A methionine flanked by a proline, an isoleucine and a leucine gives this site on bacterial phosphoheptose isomerase a small greasy patch, on a mostly helical surface that also carries several charges. All structures and binding outcomes described here were computed, not measured.

The target sequence: MSFQQQLDEAITVLQACTTLAPAIDRITELVADAILSGHTLYTAGNGGSAADAMHLAEELIGRYRHNRRPLPAICLNADVGAMTCIANDFGYDEVFARQLTALGKPGDVLIVFSTSGNSPNIINALSTARARGMINIALLGKDGGMARNLADHALIVPSQNTARIQEVHTLFLHAICEQVEQRLASASEPYV

The starting design, an 87-residue minibinder: GGDDEDAEEEALAMEAIAVTAEVFAENKDKFDDKELFRYIRSQLRTAADLASDEDAHKRLLKHARKKLKENGLAEKLEKYEEEAASQ

Every residue numbered 90 or higher below belongs to the target, and the rest to the binder. The binder's first helix ran from Ala131 across to Met146, while its second faced Pro120, Asn124 and the acidic pair Asp93 and Glu94. Each variant was made from the current lead, initially the starting design, and compared with it.

The first variant, Tyr39Thr/Leu50Lys, changed two places on the second helix. Tyr39 had hydrogen-bonded to the backbone of Asn118 and rested on Pro120, and Leu50 had covered Ala131. Predicted affinity fell far below that of the start. The variant could not be placed reliably on the target. Threonine was probably too short to stand in for tyrosine, and lysine brought charge to a nonpolar contact, so either could have been responsible.

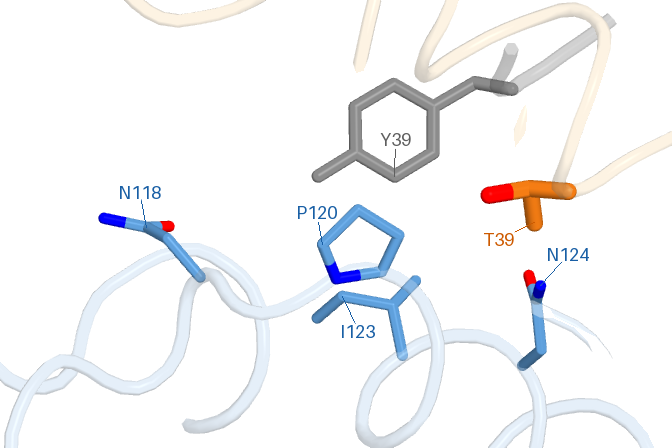
Tyr39Thr laid onto the earlier design's pose, with the old side chain gray, the new one orange, and target Asn118, Pro120, Ile123 and Asn124 blue. Throughout, dashed lines are the polar contacts of just the one model drawn; some don't hold up in repeat predictions, and the text doesn't count them.

Ala13Arg/Phe24Arg put two arginines on the first helix, where Ala13 had grazed Ala131 and Phe24 had lain against Met146. The pair was likely a major setback. No dependable complex emerged, though a charged group would plausibly be a poor partner for the methionine.

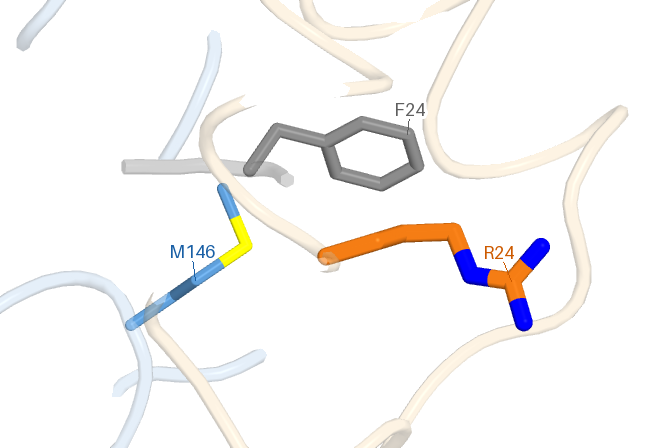
Phe24Arg beside target Met146, overlaid on the earlier design's pose.

Leu12Arg/Ala13Met replaced two neighbours at Ala131, which the leucine had pressed against and the alanine had only brushed. With these swaps, the binder likely ranked above the start, and it became the current lead. Met13 settled onto Ala131, Arg12 lightly skimmed Pro106 and the stretch from Arg130 to Gly133, and binder Glu9 gained a salt bridge to Arg132. Fuller contact at position 13 and the new ion pair may both have helped.

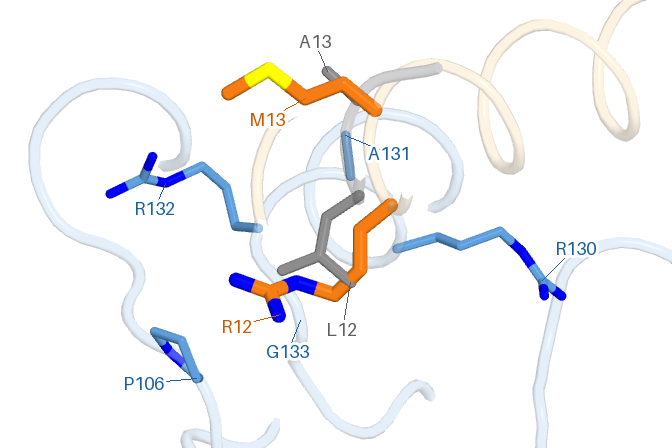
Leu12Arg/Ala13Met with target Pro106 and Arg130 through Gly133.

In Glu15Arg/Phe24Lys, the outgoing glutamate had formed a salt bridge with Arg130, and the phenylalanine had contacted Ile123 and Met146. Computed affinity was greatly diminished versus the current lead. Arg15 found no stable partner, Lys24 hardly reached the patch, and Tyr39 lost Ile123, although Val19 gained contact with Arg130. The variant probably paid for giving up an ion pair and hydrophobic cover together.

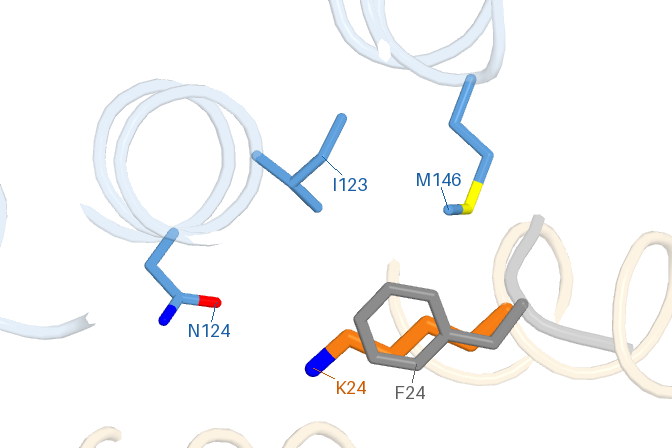
Phe24Lys near target Ile123, Asn124 and Met146.

Val23Phe/Glu26Leu altered a valine nestled among Met146, Asn149 and Leu150, and a glutamate at the fringe of Asn149. This was likely a large step backward. The binder's position became uncertain, so the new contacts could not be read. One possibility is that a phenyl ring overfilled a space suited to valine.

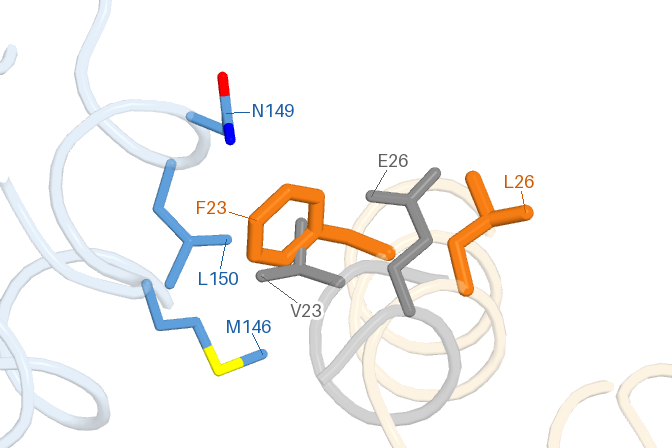
Val23Phe/Glu26Leu with target Met146, Asn149 and Leu150.

Glu26Thr/Ser42His changed that same peripheral glutamate along with Ser42, which had hydrogen-bonded to Glu94 and Asn124. The resulting binder likely ranked far below the current lead. His42 bonded to Glu94, Thr128 and the Asn124 backbone, while Thr26 made no lasting contact. Elsewhere, the Glu15–Arg130 and Asp49–Arg98 salt bridges disappeared, as did the packing of Thr20 on Ser127. The bulkier histidine may have won its local bonds at the expense of the wider fit.

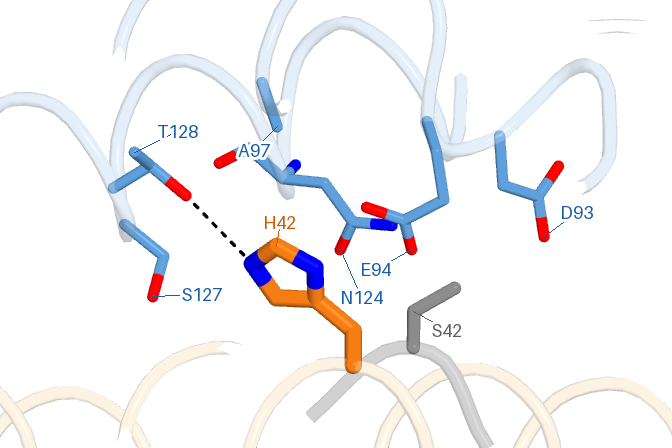
Ser42His among target Glu94, Asn124, Ser127 and Thr128.

Glu35Lys reversed the charge of a second-helix residue that had made no consistent contact with the target. Predicted affinity improved, and the swap was carried forward. Lys35 lay against Pro120, Arg38 joined it there, and Val19 and Thr20 picked up Arg130 and Leu150 respectively, though the Glu15 salt bridge was lost. Lysine's long aliphatic stem probably suited the proline ring, and its charge may have suited a helix facing acidic residues.

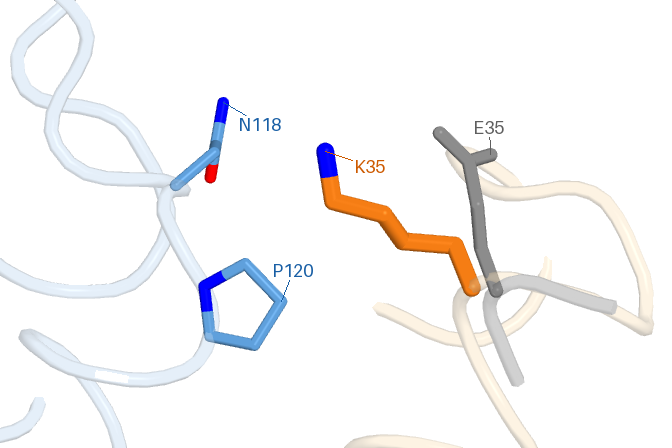
Glu35Lys beside target Asn118 and Pro120.

Tyr39Leu/Arg45Asp removed a tyrosine that by now touched Pro120, Ile123 and Met146 as well as bonding to Asn118. Arg45 had bonded to the Phe90 backbone and leaned on Glu94. The combination was likely a setback. Leu39 kept the hydrophobic contacts without the hydrogen bond, and Asp45 placed a negative charge close to Glu94. Lost backbone bonds and charge repulsion were both plausible costs.

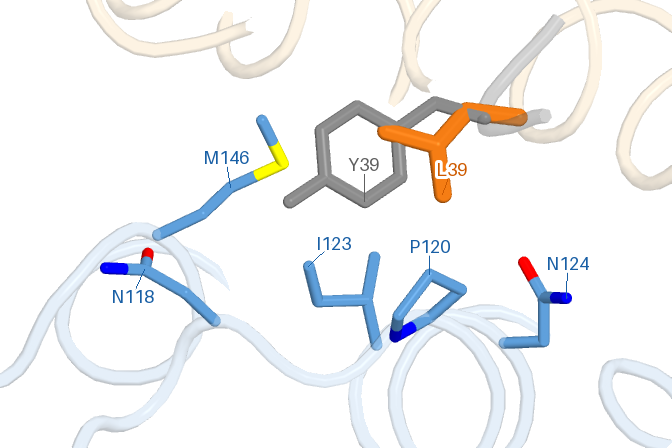
Tyr39Leu with target Asn118, Pro120, Ile123 and Met146.

Arg38Lys/Tyr39Val exchanged the same tyrosine and its neighbour Arg38, which had paired with Asp93 while lying on Pro120. With both swaps, the binder likely fell far behind the current lead. Lys38 only just reached Asp93, and Val39 had no persistent contact. A new salt bridge from binder Lys30 to Asp143 apparently could not make up for loosening this part of the second helix.

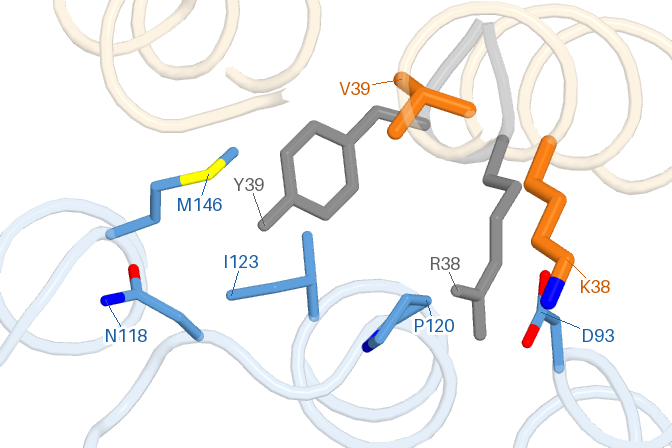
Arg38Lys/Tyr39Val with target Asp93, Asn118, Pro120, Ile123 and Met146.

Lys35Gln/Arg45Trp replaced the lysine on Pro120 and the arginine at Phe90 and Glu94. Modelled affinity dropped sharply. Trp45 lay against both of the arginine's partners but lacked its backbone hydrogen bond. Gln35 did not hold Pro120, and Arg38 slipped off it too. The added aromatic surface seemed a poor exchange for these losses.

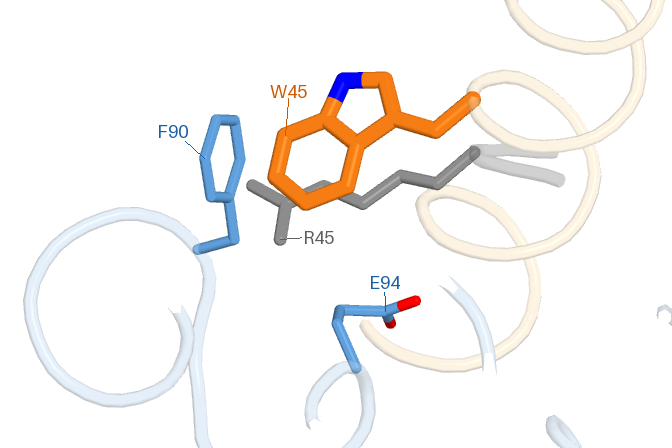
Arg45Trp beside target Phe90 and Glu94.

Arg12Ala/Arg38Glu took an arginine from each helix, one resting on Ala131 and Gly133, the other spanning Asp93 and Pro120. This was likely a severe setback. There was no trustworthy pose to inspect, but a glutamate facing Asp93 would be expected to turn attraction into repulsion, and alanine would offer less surface at position 12.

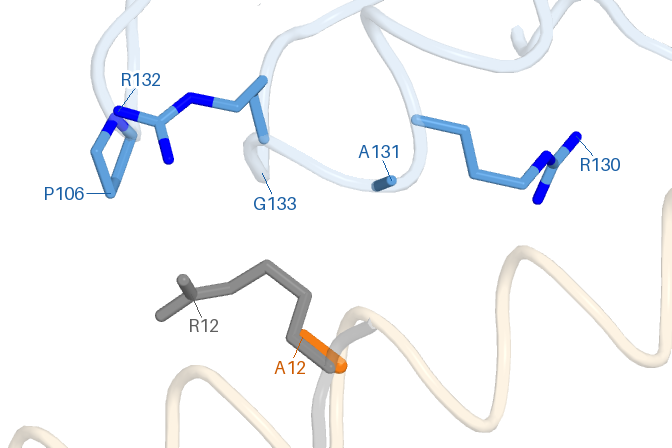
Arg12Ala near target Pro106, Ala131 and Gly133.

Arg38Ile changed only the arginine that bridged to Asp93 and touched Pro120. With this single swap, the binder likely ranked far below the current lead. Ile38 still contacted both residues but could form no salt bridge. Ser42 gained a bond to Asp93, while Lys35 left Pro120 and the Gln43–Ser127 and Thr46–Thr128 hydrogen bonds broke. This suggested that nonpolar contact could not replace the arginine's charge and reach.

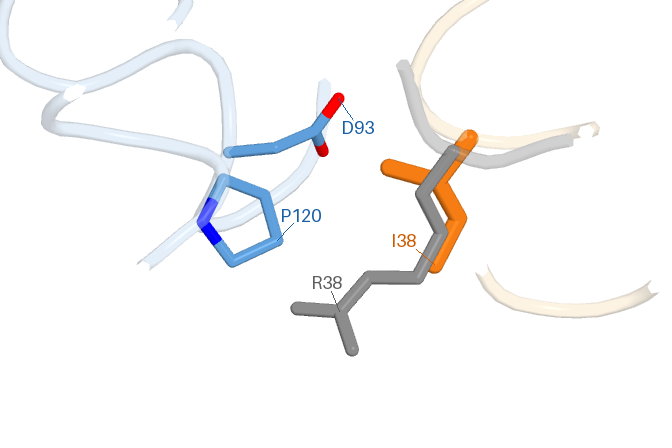
Arg38Ile with target Asp93 and Pro120.

Lys35Gln then appeared alone, replacing the lysine that lay on Pro120. Affinity was predicted to diminish. Gln35 again had no stable contact, and the Arg38–Pro120, Phe31–Asn118 and Phe24–Ile123 contacts were lost, although Glu15 regained Arg130. Since neither glutamate nor glutamine matched lysine here, its benefit seemed to go beyond removing a negative charge. The drop was smaller than with Lys35Gln/Arg45Trp, implying that the tryptophan had carried a cost of its own.

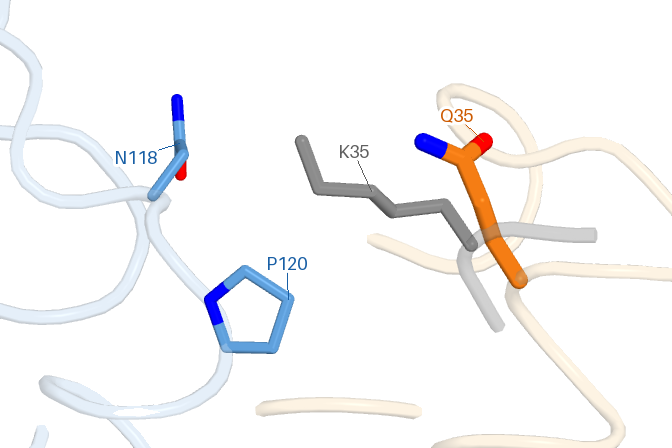
Lys35Gln near target Asn118 and Pro120.

Ser42Arg/Arg45Leu changed two partners of Glu94: the serine had bonded to it and touched Asn124, and the arginine had lain along it while bonding to Phe90. The pair was likely a substantial setback. Arg42 made a salt bridge with Glu94, but Leu45 held nothing steadily, and Arg12, Phe31 and Arg38 each lost a contact. As with histidine, bulk at position 42 may have disturbed the fit, here compounded by the loss of Arg45.

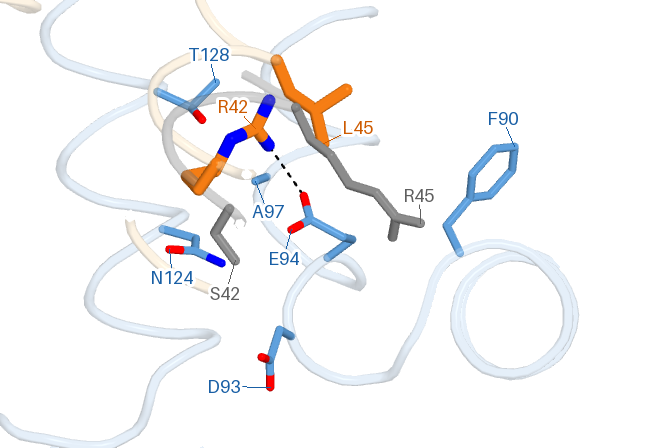
Ser42Arg/Arg45Leu among target Phe90, Asp93, Glu94 and Asn124.

Arg38His/Thr46Asn replaced the arginine at Asp93 and Pro120, together with a threonine that had hydrogen-bonded to Asn124 and Thr128. This binder likely ranked below the current lead. His38 merely brushed Asp93, and Asn46 made only glancing contacts. The missing salt bridge and hydrogen bonds could account for the decline, but the contacts did not explain why it was milder than with Arg38Ile.

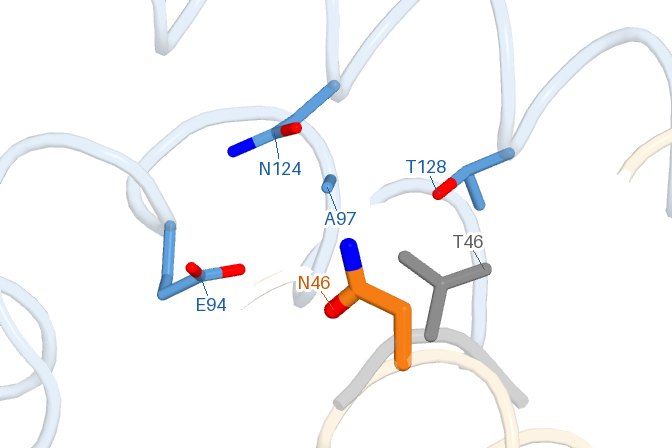
Thr46Asn with target Glu94, Ala97, Asn124 and Thr128.

Phe24Leu/Ser42Gly trimmed the phenylalanine on Ile123 and Met146, and the serine between Glu94 and Asn124. Predicted affinity improved, making this the current lead. Leu24 kept Met146, Gly42 scarcely touched the target, and Thr20, Gln43 and Thr46 each gave up an interaction. These contacts did not explain the gain. Smaller side chains may have let the helices seat with less strain, but neither swap was tested alone.

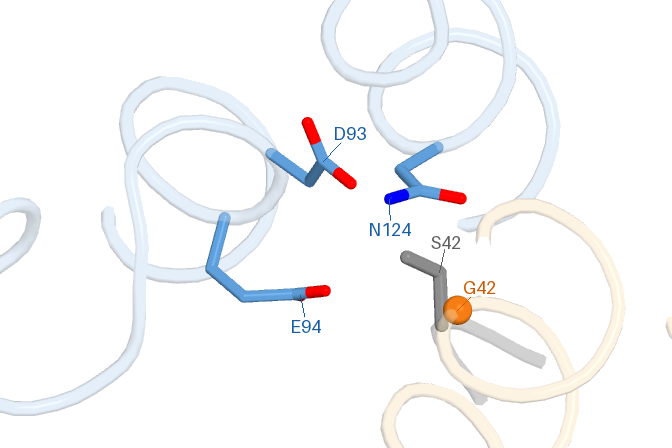
Ser42Gly opposite target Asp93, Glu94 and Asn124.

Val19Gln/Tyr39Gln put glutamines in place of the valine against Arg130 and the tyrosine linking Asn118 to the hydrophobic patch. It was likely a large setback. Gln19 added a hydrogen bond to Arg130, but Gln39 retained only Ile123, and Lys35 came away from Pro120. Uncovering the patch and losing the Asn118 bond probably outweighed the new polar interactions, which included a Lys30–Asp143 salt bridge.

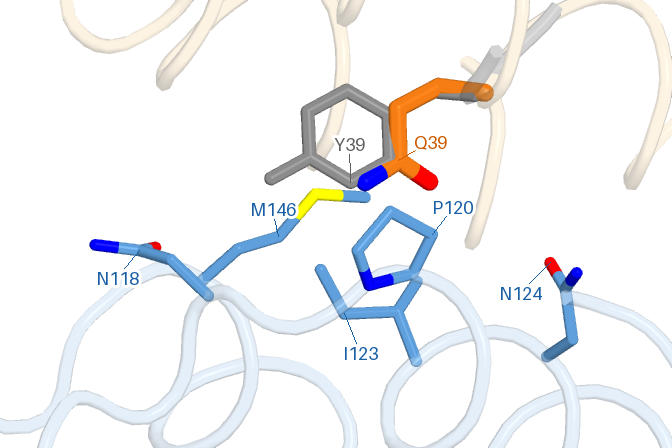
Tyr39Gln with target Asn118, Pro120, Ile123 and Met146.

Met13Asn/Arg38Trp swapped a methionine that now only grazed Ala131 and Arg132, and the arginine on Asp93 and Pro120. With these changes, the binder likely ranked far beneath the current lead. Asn13 stayed marginal, and Trp38 kept Pro120 but not Asp93, while Lys35 lost Pro120 and Tyr39 lost Ile123. The missing salt bridge was again a reasonable suspect, perhaps with crowding by the indole ring.

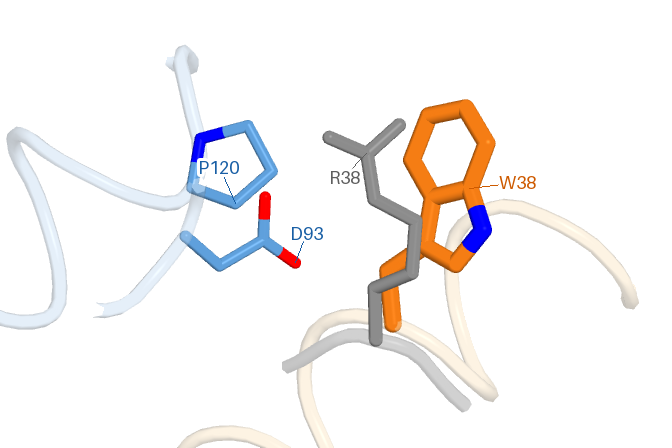
Arg38Trp beside target Asp93 and Pro120.

The best design overall carried Leu12Arg/Ala13Met/Phe24Leu/Glu35Lys/Ser42Gly. It had a confidently modelled interface and was predicted to bind far better than the start.

Its sequence: GGDDEDAEEEARMMEAIAVTAEVLAENKDKFDDKKLFRYIRGQLRTAADLASDEDAHKRLLKHARKKLKENGLAEKLEKYEEEAASQ

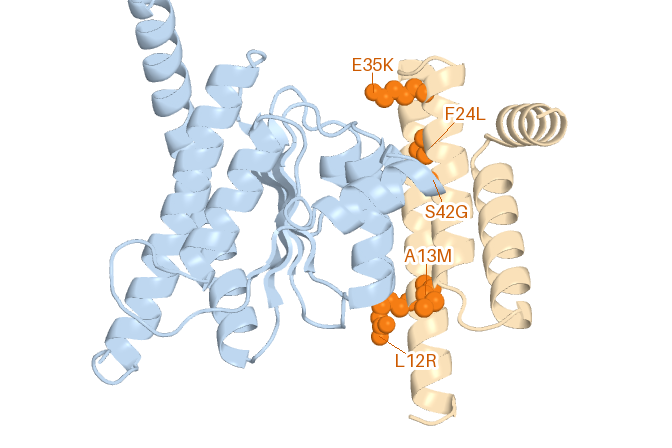
The whole final complex, with the target pale blue, the binder pale orange, and side chains that differ from the start as orange spheres.

Taken together, the predictions favored a second helix that presented positive charge to the target's acidic pair: Arg38 and Arg41 at Asp93, and Arg45 along Glu94 and bonded to the Phe90 backbone. The evidence was cleanest for Arg38, and for Lys35 against Pro120, because both were changed singly. Tyr39 combined hydrophobic cover with a bond to the Asn118 backbone. Every variant lacking it ranked lower, with the leucine variant suffering least, though each also carried a second swap.

On the first helix, the predictions favored modest hydrophobic side chains such as Val23 and Leu24 around Met146, with Thr20 bonded to Ser127, and the long pair Arg12 and Met13 near Ala131. Position 42 on the second helix appeared to do best when small. The choices to avoid, mostly inferred from paired swaps, were charge at 24, bulk at 23 or 42, acids facing Asp93 or Glu94, and any trade of Arg38, Tyr39 or Arg45 for a side chain that kept the packing but gave up the polar bond.